Side-chain replacements in a nanobody directed at the TonB C-terminal region

The target is the C-terminal region of a TonB protein from Roseivirga pacifica.

Target sequence: MRLHIMFFLLVFIAASCKHSPPQTKNVRVHTSLPPHYPGGTAAWHNHVRSIIYRPKVDGRIYTGVVFLNFLVKTDSTVSDTQVVRGIHPTYDSLAVSILASSGPWVPATEKGQPVDARQAIRIVFPRLK

Starting nanobody, numbered sequentially along the chain: EVQLVESGGGLVQPGGSLRLSCAASGVDFDYFEMGWFRQAPGKGREFVATHIDEGGEYRTNYADSVKGRFTISRDNAGNSVYLQMNSLRAEDTAVYYCLFRDLTFISNPEEYRYWGQGTQVTVSS

Structure prediction before any mutation:
């Protein structure tokens, strides 16, 4: 059962990697390429905006930044999310779930092969205007 | 897609003033850096000024060569920054490039850095 999938994956990897498209902003030239979010800045913030809210906890609305570290797996999913710095457990949990529902991510590659790799990101809870 | 559109360049006499504008589209963030770099003929691109927005907390940084003469500011309603350039000198002649950097991505910030195409500033008598 895996034989057809492996052959298909090799063809995709070879076809997608050989044209030097203008990978101007989102490609590193080192021995490994980091994971990234498809559509970059705009797509990521559209995702966050569609979900984020500021829950009222004990009569308060919190503002600040939740720092997350997480694994981008070769299947394009997010796992093993850690709150590096939070603002409140309720907001931290929301930040984790925003990240968990994101994707698909583009996995890191090493010598042209997909690998699991960690990422770090900020989830911002701004003041209401 | 993030796009940066610069405007306001031109020819001006020494001691004169210009105001550069950079409009960013495809963005709406509370955690970013926008600013200006310049490239004089035969030289590398050098830092001029930045405006950093950290969740509504704003900071500015300037190159020593422009402090007191240049002022960076932001349109609070939009994703635009301005560079007011006063007391212009011949050494300010350069192509001025707008920079936008998305600060939400910690691990690989270079992948979320965007440049405008530049606007020419010429200070000449």
């Amino acid at each position: 059962m895996r034989l057809h999938i492996m052959f298909f994956l090799l063809v995709f990897i070879a076809a997608s990697c050989k044209h030097s498209p203008p990978q101007t902003k989102n490609v590193r030239v080192h021995t490994s390429l980091p994971p990234h979010y498809p559509g970059g800045t705009a797509a990521w913030h559209n995702h966050v905006r569609s979900i984020i809210y500021r829950p009222k906890v004990d009569g308060r609305i919190y503002t600040g930044v939740v720092f997350l570290n997480f694994l981008v797996k070769t299947d394009s999913t997010v796992s093993d999310t850690q709150v590096v710095r939070g603002i409140h457990p309720t907001y931290d949990s929301l930040a984790v779930s925003i990240l968990a529902s994101s994707g698909p991510w583009v996995p890191a590659t090493e010598k042209g092969q997909p690998v699991d790799a960690r990422q770090a990101i900020r989830i911002v809870f701004p003041r209401l205007k | 897609e993030v796009q940066l559109v610069e405007s306001g360049g031109g020819l001006v006499q020494p001691g004169g003033s210009l105001r550069l504008s950079c409009a960013a589209s495809g963005v709406d963030f509370d955690y970013f850096e926008m600013g200006w770099f310049r490239q004089a003929p035969g030289k590398g691109r050098e830092f001029v000024a930045t405006h950093i927005d950290e969740g509504g907390e704003y900071r500015t940084n300037y190159a020593d060569s422009v402090k007191g003469r240049f002022t960076i500011s932001r349109d609070n309603a939009g994703n635009s920054v301005y560079l007011q350039m006063n007391s212009l000198r011949a050494e300010d002649t350069a192509v001025y490039y707008c920079l936008f950097r998305d600060l939400t991505f910690i691990s690989n910030p270079e992948e979320y850095r965007y440049w405008g195409q530049g606007t020419q500033v010429t200070v000449s008598s």

All structures and changes in binding described here are computed predictions, unconfirmed by measurement.

1. The first candidate carries Ile106Val in CDR3, and predicted affinity falls relative to the starting design. Isoleucine rests against target Phe67, Ala120, Ile121 and Arg122. Valine, one carbon shorter, keeps the backbone hydrogen bond with Ala120 but no longer reaches Phe67 or Ile121. Poorer hydrophobic packing is the likely cost, although the pose also shifts and binder Phe29 loses its contacts.

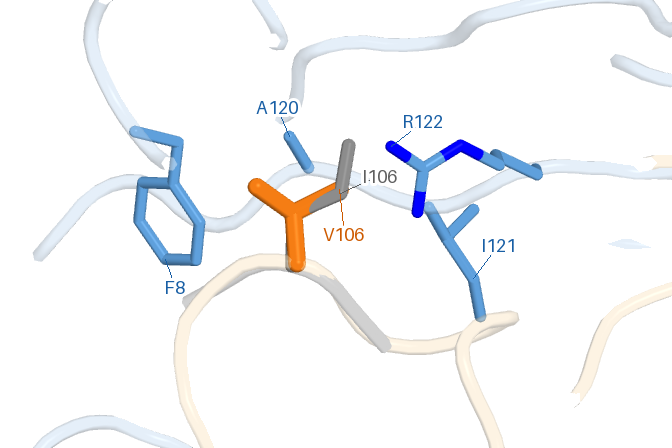
Ile106Val is shown with the old binder laid onto the new pose, the old side chain gray, the new one orange, and target Phe8, Ala120, Ile121 and Arg122 blue. Only one of the repeated predictions is pictured each time, with dashes for its possible hydrogen bonds; only those that persist from model to model count as bonds in the text.

2. Phe105Trp, also in CDR3, is predicted to be harmless but no improvement. The larger ring still meets target Trp44 and Ile121, reaches the target's own Trp105 and hydrogen-bonds to Thr41. Hydrogen bonds lost by binder Asn108 and Tyr112 may offset these gains. The starting design remains the current lead.

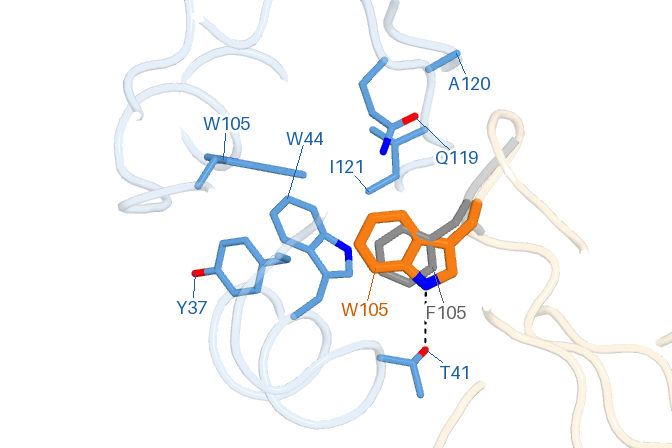
Phe105Trp is shown among target Thr41, Trp44, Trp105 and Ile121.

3. The CDR3 replacement Ser107Gly is expected to enhance affinity. Serine hydrogen-bonds to target Gln119 and the Ala120 backbone, whereas glycine makes no lasting contact. In the shifted pose, however, the backbone of binder Ile106 bonds to Gln119, suggesting that glycine's conformational freedom lets the loop settle more favorably. This candidate becomes the current lead.

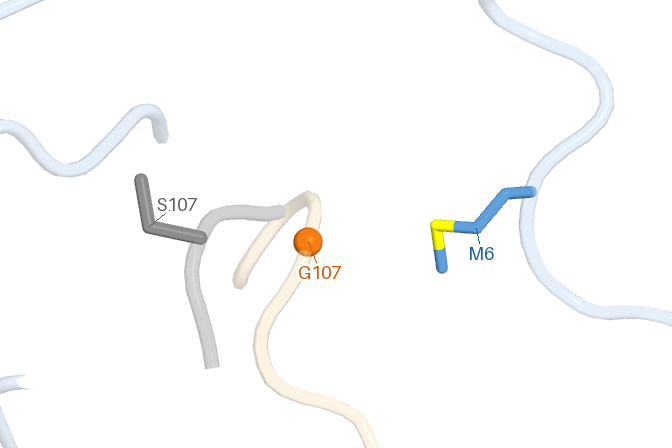
Ser107Gly is shown with target Met6, the old binder superimposed on the new pose.

4. With Ile106Pro, predicted affinity falls. Proline still touches target Ala120 and Arg122 but gives up Phe67, Ile121 and the backbone hydrogen bonds to Gln119 and Ala120. Lacking an amide hydrogen, it is probably ill suited to pairing with this target strand.

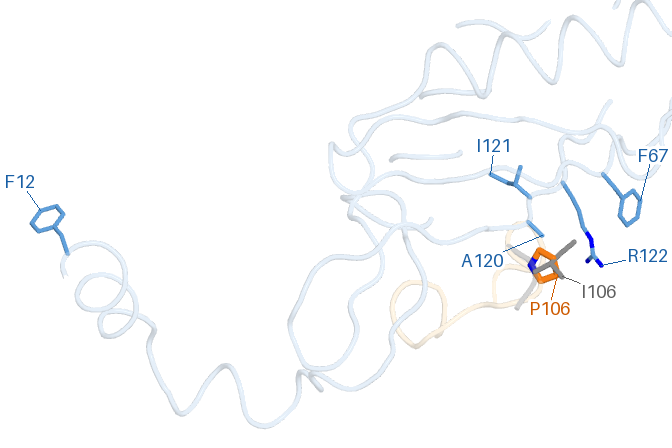
Ile106Pro appears beside target Phe67, Ala120, Ile121 and Arg122.

5. Thr104Gln, in CDR3, is predicted to diminish binding sharply. Backbone pairing with target Arg122 survives, but threonine's hydrogen bond and packing with the helical target residue His45 disappear, and binder Phe29 also leaves that helix. A flexible polar side chain seems unable to hold this surface.

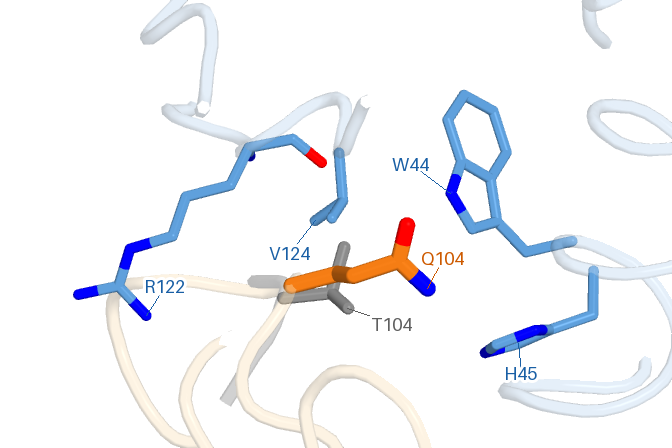
Thr104Gln is drawn with target Trp44, His45, Arg122 and Val124.

6. In CDR2, Glu54Gln is expected to reduce affinity. Either residue only grazes target Arg122, so direct contacts explain little. Removing the negative charge may weaken a longer-range attraction to that arginine, and the altered pose also breaks the salt bridge between binder Asp28 and target Arg49.

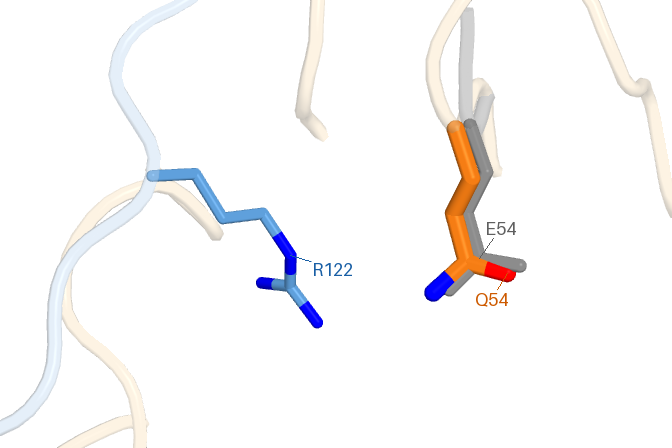
Glu54Gln is shown near target Arg122.

7. Tyr114Phe, in CDR3, is predicted to be harmful. Tyrosine lies against target Thr41 and hydrogen-bonds to its side chain and backbone, while phenylalanine keeps no stable contact. Binder Val2 also loses Thr41, although Tyr112 gains it. The hydroxyl appears to tether the ring to this part of the helix.

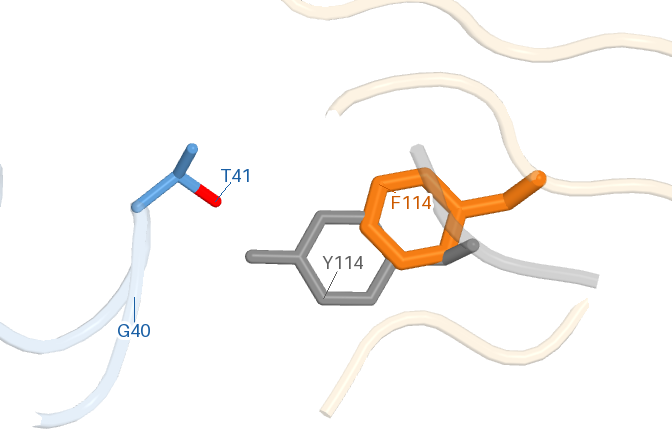
Tyr114Phe appears with target Gly40 and Thr41.

8. Predicted affinity falls steeply with the CDR3 replacement Asp102Glu. Aspartate hydrogen-bonds to target Thr41 and His45 and sits against Thr41. The glutamate candidate cannot be placed reliably on the target, so its contacts are unknown. Since the charge is unchanged, the extra methylene may spoil a closely spaced polar fit.

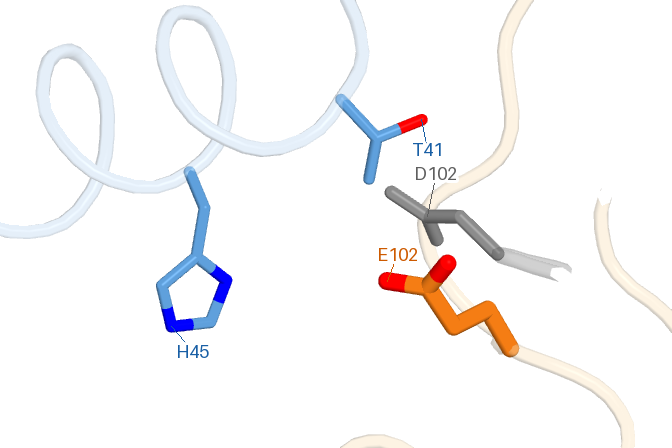
Asp102Glu is drawn with target Thr41 and His45.

9. Ile106Gln is predicted to diminish binding. Glutamine retains packing and backbone pairing with target Ala120 but loses Phe67, Gln119, Ile121 and Arg122. Binder Thr104 also loses its hydrogen bond to target His45. A polar amide is presumably a poor substitute for branched hydrocarbon on these strands.

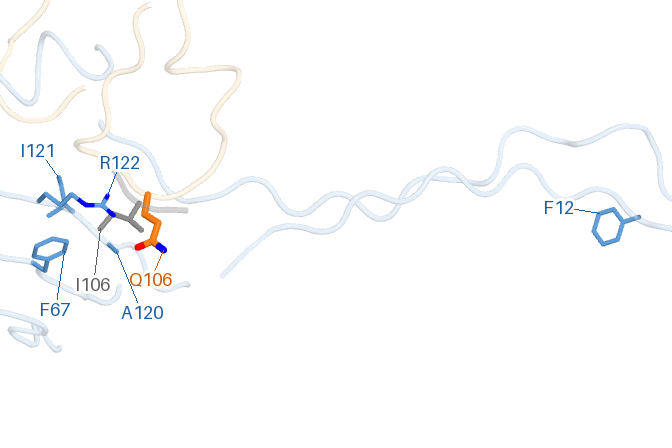
Ile106Gln is shown beside target Phe67, Ala120, Ile121 and Arg122.

10. With Glu111Phe in CDR3, predicted affinity rises. Glutamate contacts only target His36, whereas phenylalanine covers Pro34 as well, and binder Asn108 regains a hydrogen bond to target Gln119. An aromatic face plausibly suits the proline and histidine rings of this loop better than a carboxylate does. The replacement joins Ser107Gly in the current lead.

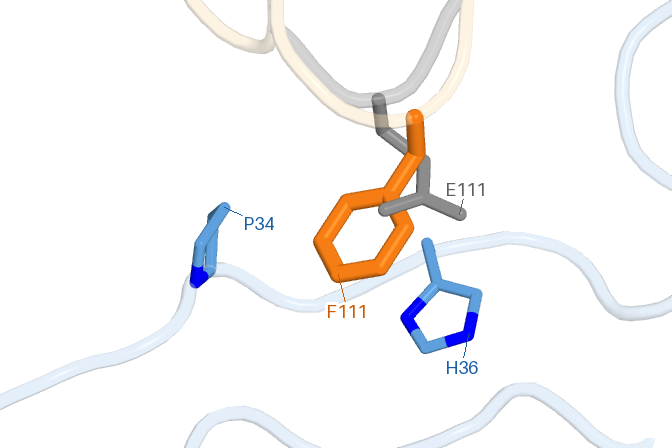
Glu111Phe is shown with target Pro34 and His36, the old binder superimposed on the new pose.

11. Ile106Thr is expected to reduce affinity. Threonine merely brushes target Gln119, Ala120 and Arg122, without isoleucine's backbone hydrogen bonds or its contact with Phe67. As with valine, branching alone seems insufficient, and the position probably needs nonpolar reach.

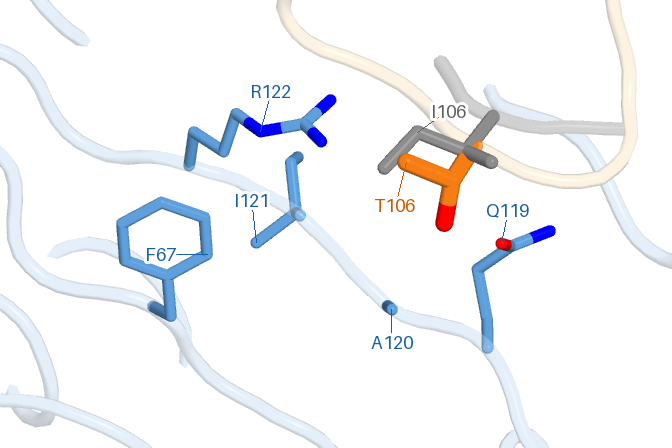
Ile106Thr appears among target Phe67, Gln119, Ala120 and Arg122.

12. Phe105Tyr is predicted to be very harmful. The ring still meets target Trp44 and Ile121 but loses target Trp105, which phenylalanine touches in the current lead. Binder Ile106, Asn108 and Tyr112 lose hydrogen bonds as the pose moves. Because tryptophan is tolerated, bulk alone is an unlikely cause, and the cost may lie in pushing a hydroxyl into a hydrophobic site.

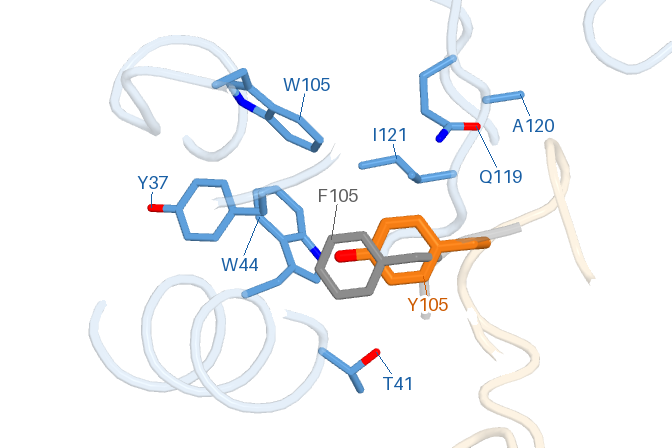
Phe105Tyr is drawn with target Tyr37, Trp44, Trp105 and Ile121.

13. Thr104Trp is predicted to boost binding. Threonine in the current lead contacts target His45 and Ile121. Tryptophan preserves the backbone pairing with Arg122 and spreads across Trp44, His45 and Val48 on the helix and Ile123 and Val124 on the strand. Its broad ring likely buries hydrophobic surface that neither threonine nor glutamine covers. This candidate becomes the current lead.

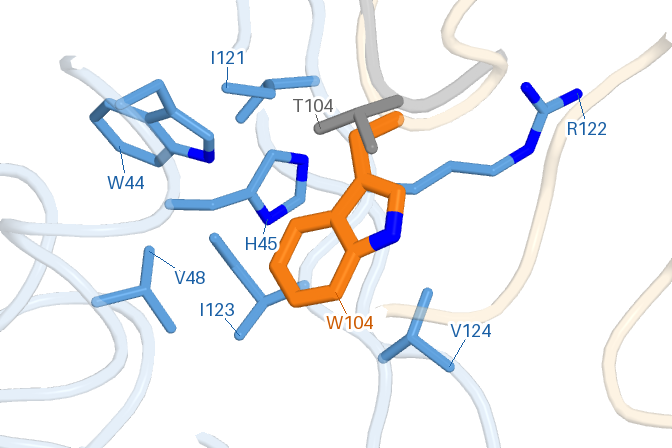
Thr104Trp is shown among target Trp44, His45, Val48, Ile123 and Val124.

14. Gly55Asp, in CDR2, leaves predicted affinity essentially unchanged. Glycine has no persistent contact, while aspartate touches target Pro126 and forms hydrogen bonds with Arg127. These contacts do not explain the neutral result, though the cost of desolvating a charge might cancel them. The replacement is not carried forward.

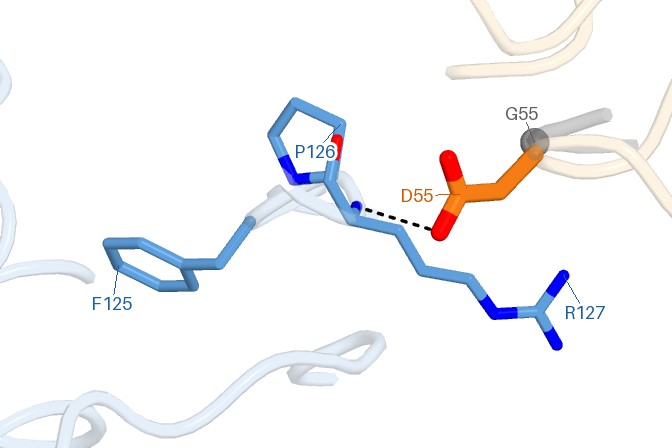
Gly55Asp appears beside target Phe125, Pro126 and Arg127.

15. The neighboring CDR2 replacement Gly56Arg is expected neither to enhance nor to reduce affinity. Although the pose shifts, neither residue engages the target steadily, which probably explains why a large charged side chain is tolerated. The current lead stands.

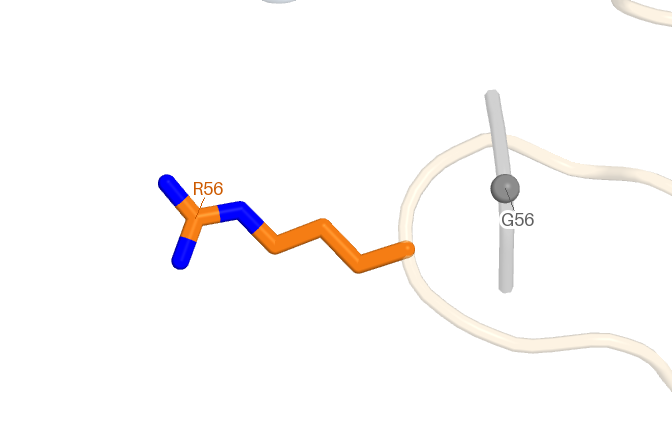
Gly56Arg is shown with the old binder laid onto the new pose and no target residue near enough to draw.

The best design overall combines Thr104Trp, Ser107Gly and Glu111Phe. Its predicted binding is far better than that of the starting nanobody, and its interface is modelled with confidence.

Final sequence: EVQLVESGGGLVQPGGSLRLSCAASGVDFDYFEMGWFRQAPGKGREFVATHIDEGGEYRTNYADSVKGRFTISRDNAGNSVYLQMNSLRAEDTAVYYCLFRDLWFIGNPEFYRYWGQGTQVTVSS

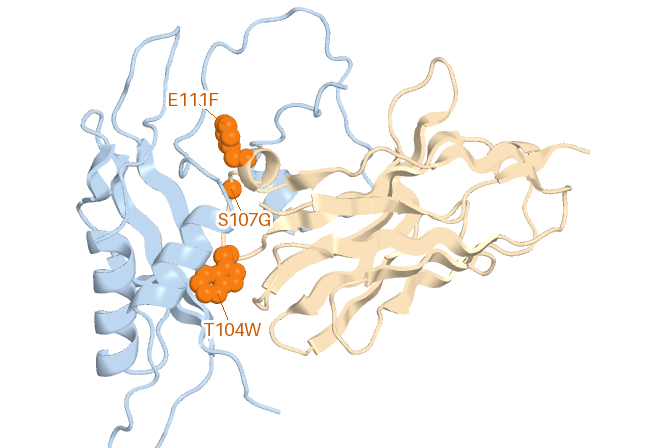
The final complex is shown with the target pale blue, the binder pale orange, and the side chains from Thr104Trp, Ser107Gly and Glu111Phe as orange spheres.

The predictions favor a binder whose CDR3 pairs its backbone with target Ala120 and Arg122 while covering the hydrophobic surface between that strand and the helix. On the binder, this means a broad aromatic at 104, phenylalanine or tryptophan at 105, isoleucine at 106 to reach target Phe67, and glycine at 107. Phenylalanine at 111 suits target Pro34 and His36.

Around this core, the models prefer precise polar contacts: short binder Asp102 against target Thr41 and His45, and the hydroxyl of binder Tyr114 against Thr41. They also favor keeping the acidic binder Glu54, whereas the changes tried at 55 and 56 matter little. The predictions argue against smaller or polar residues or proline at 106, and most strongly against glutamate at 102, glutamine at 104 and tyrosine at 105.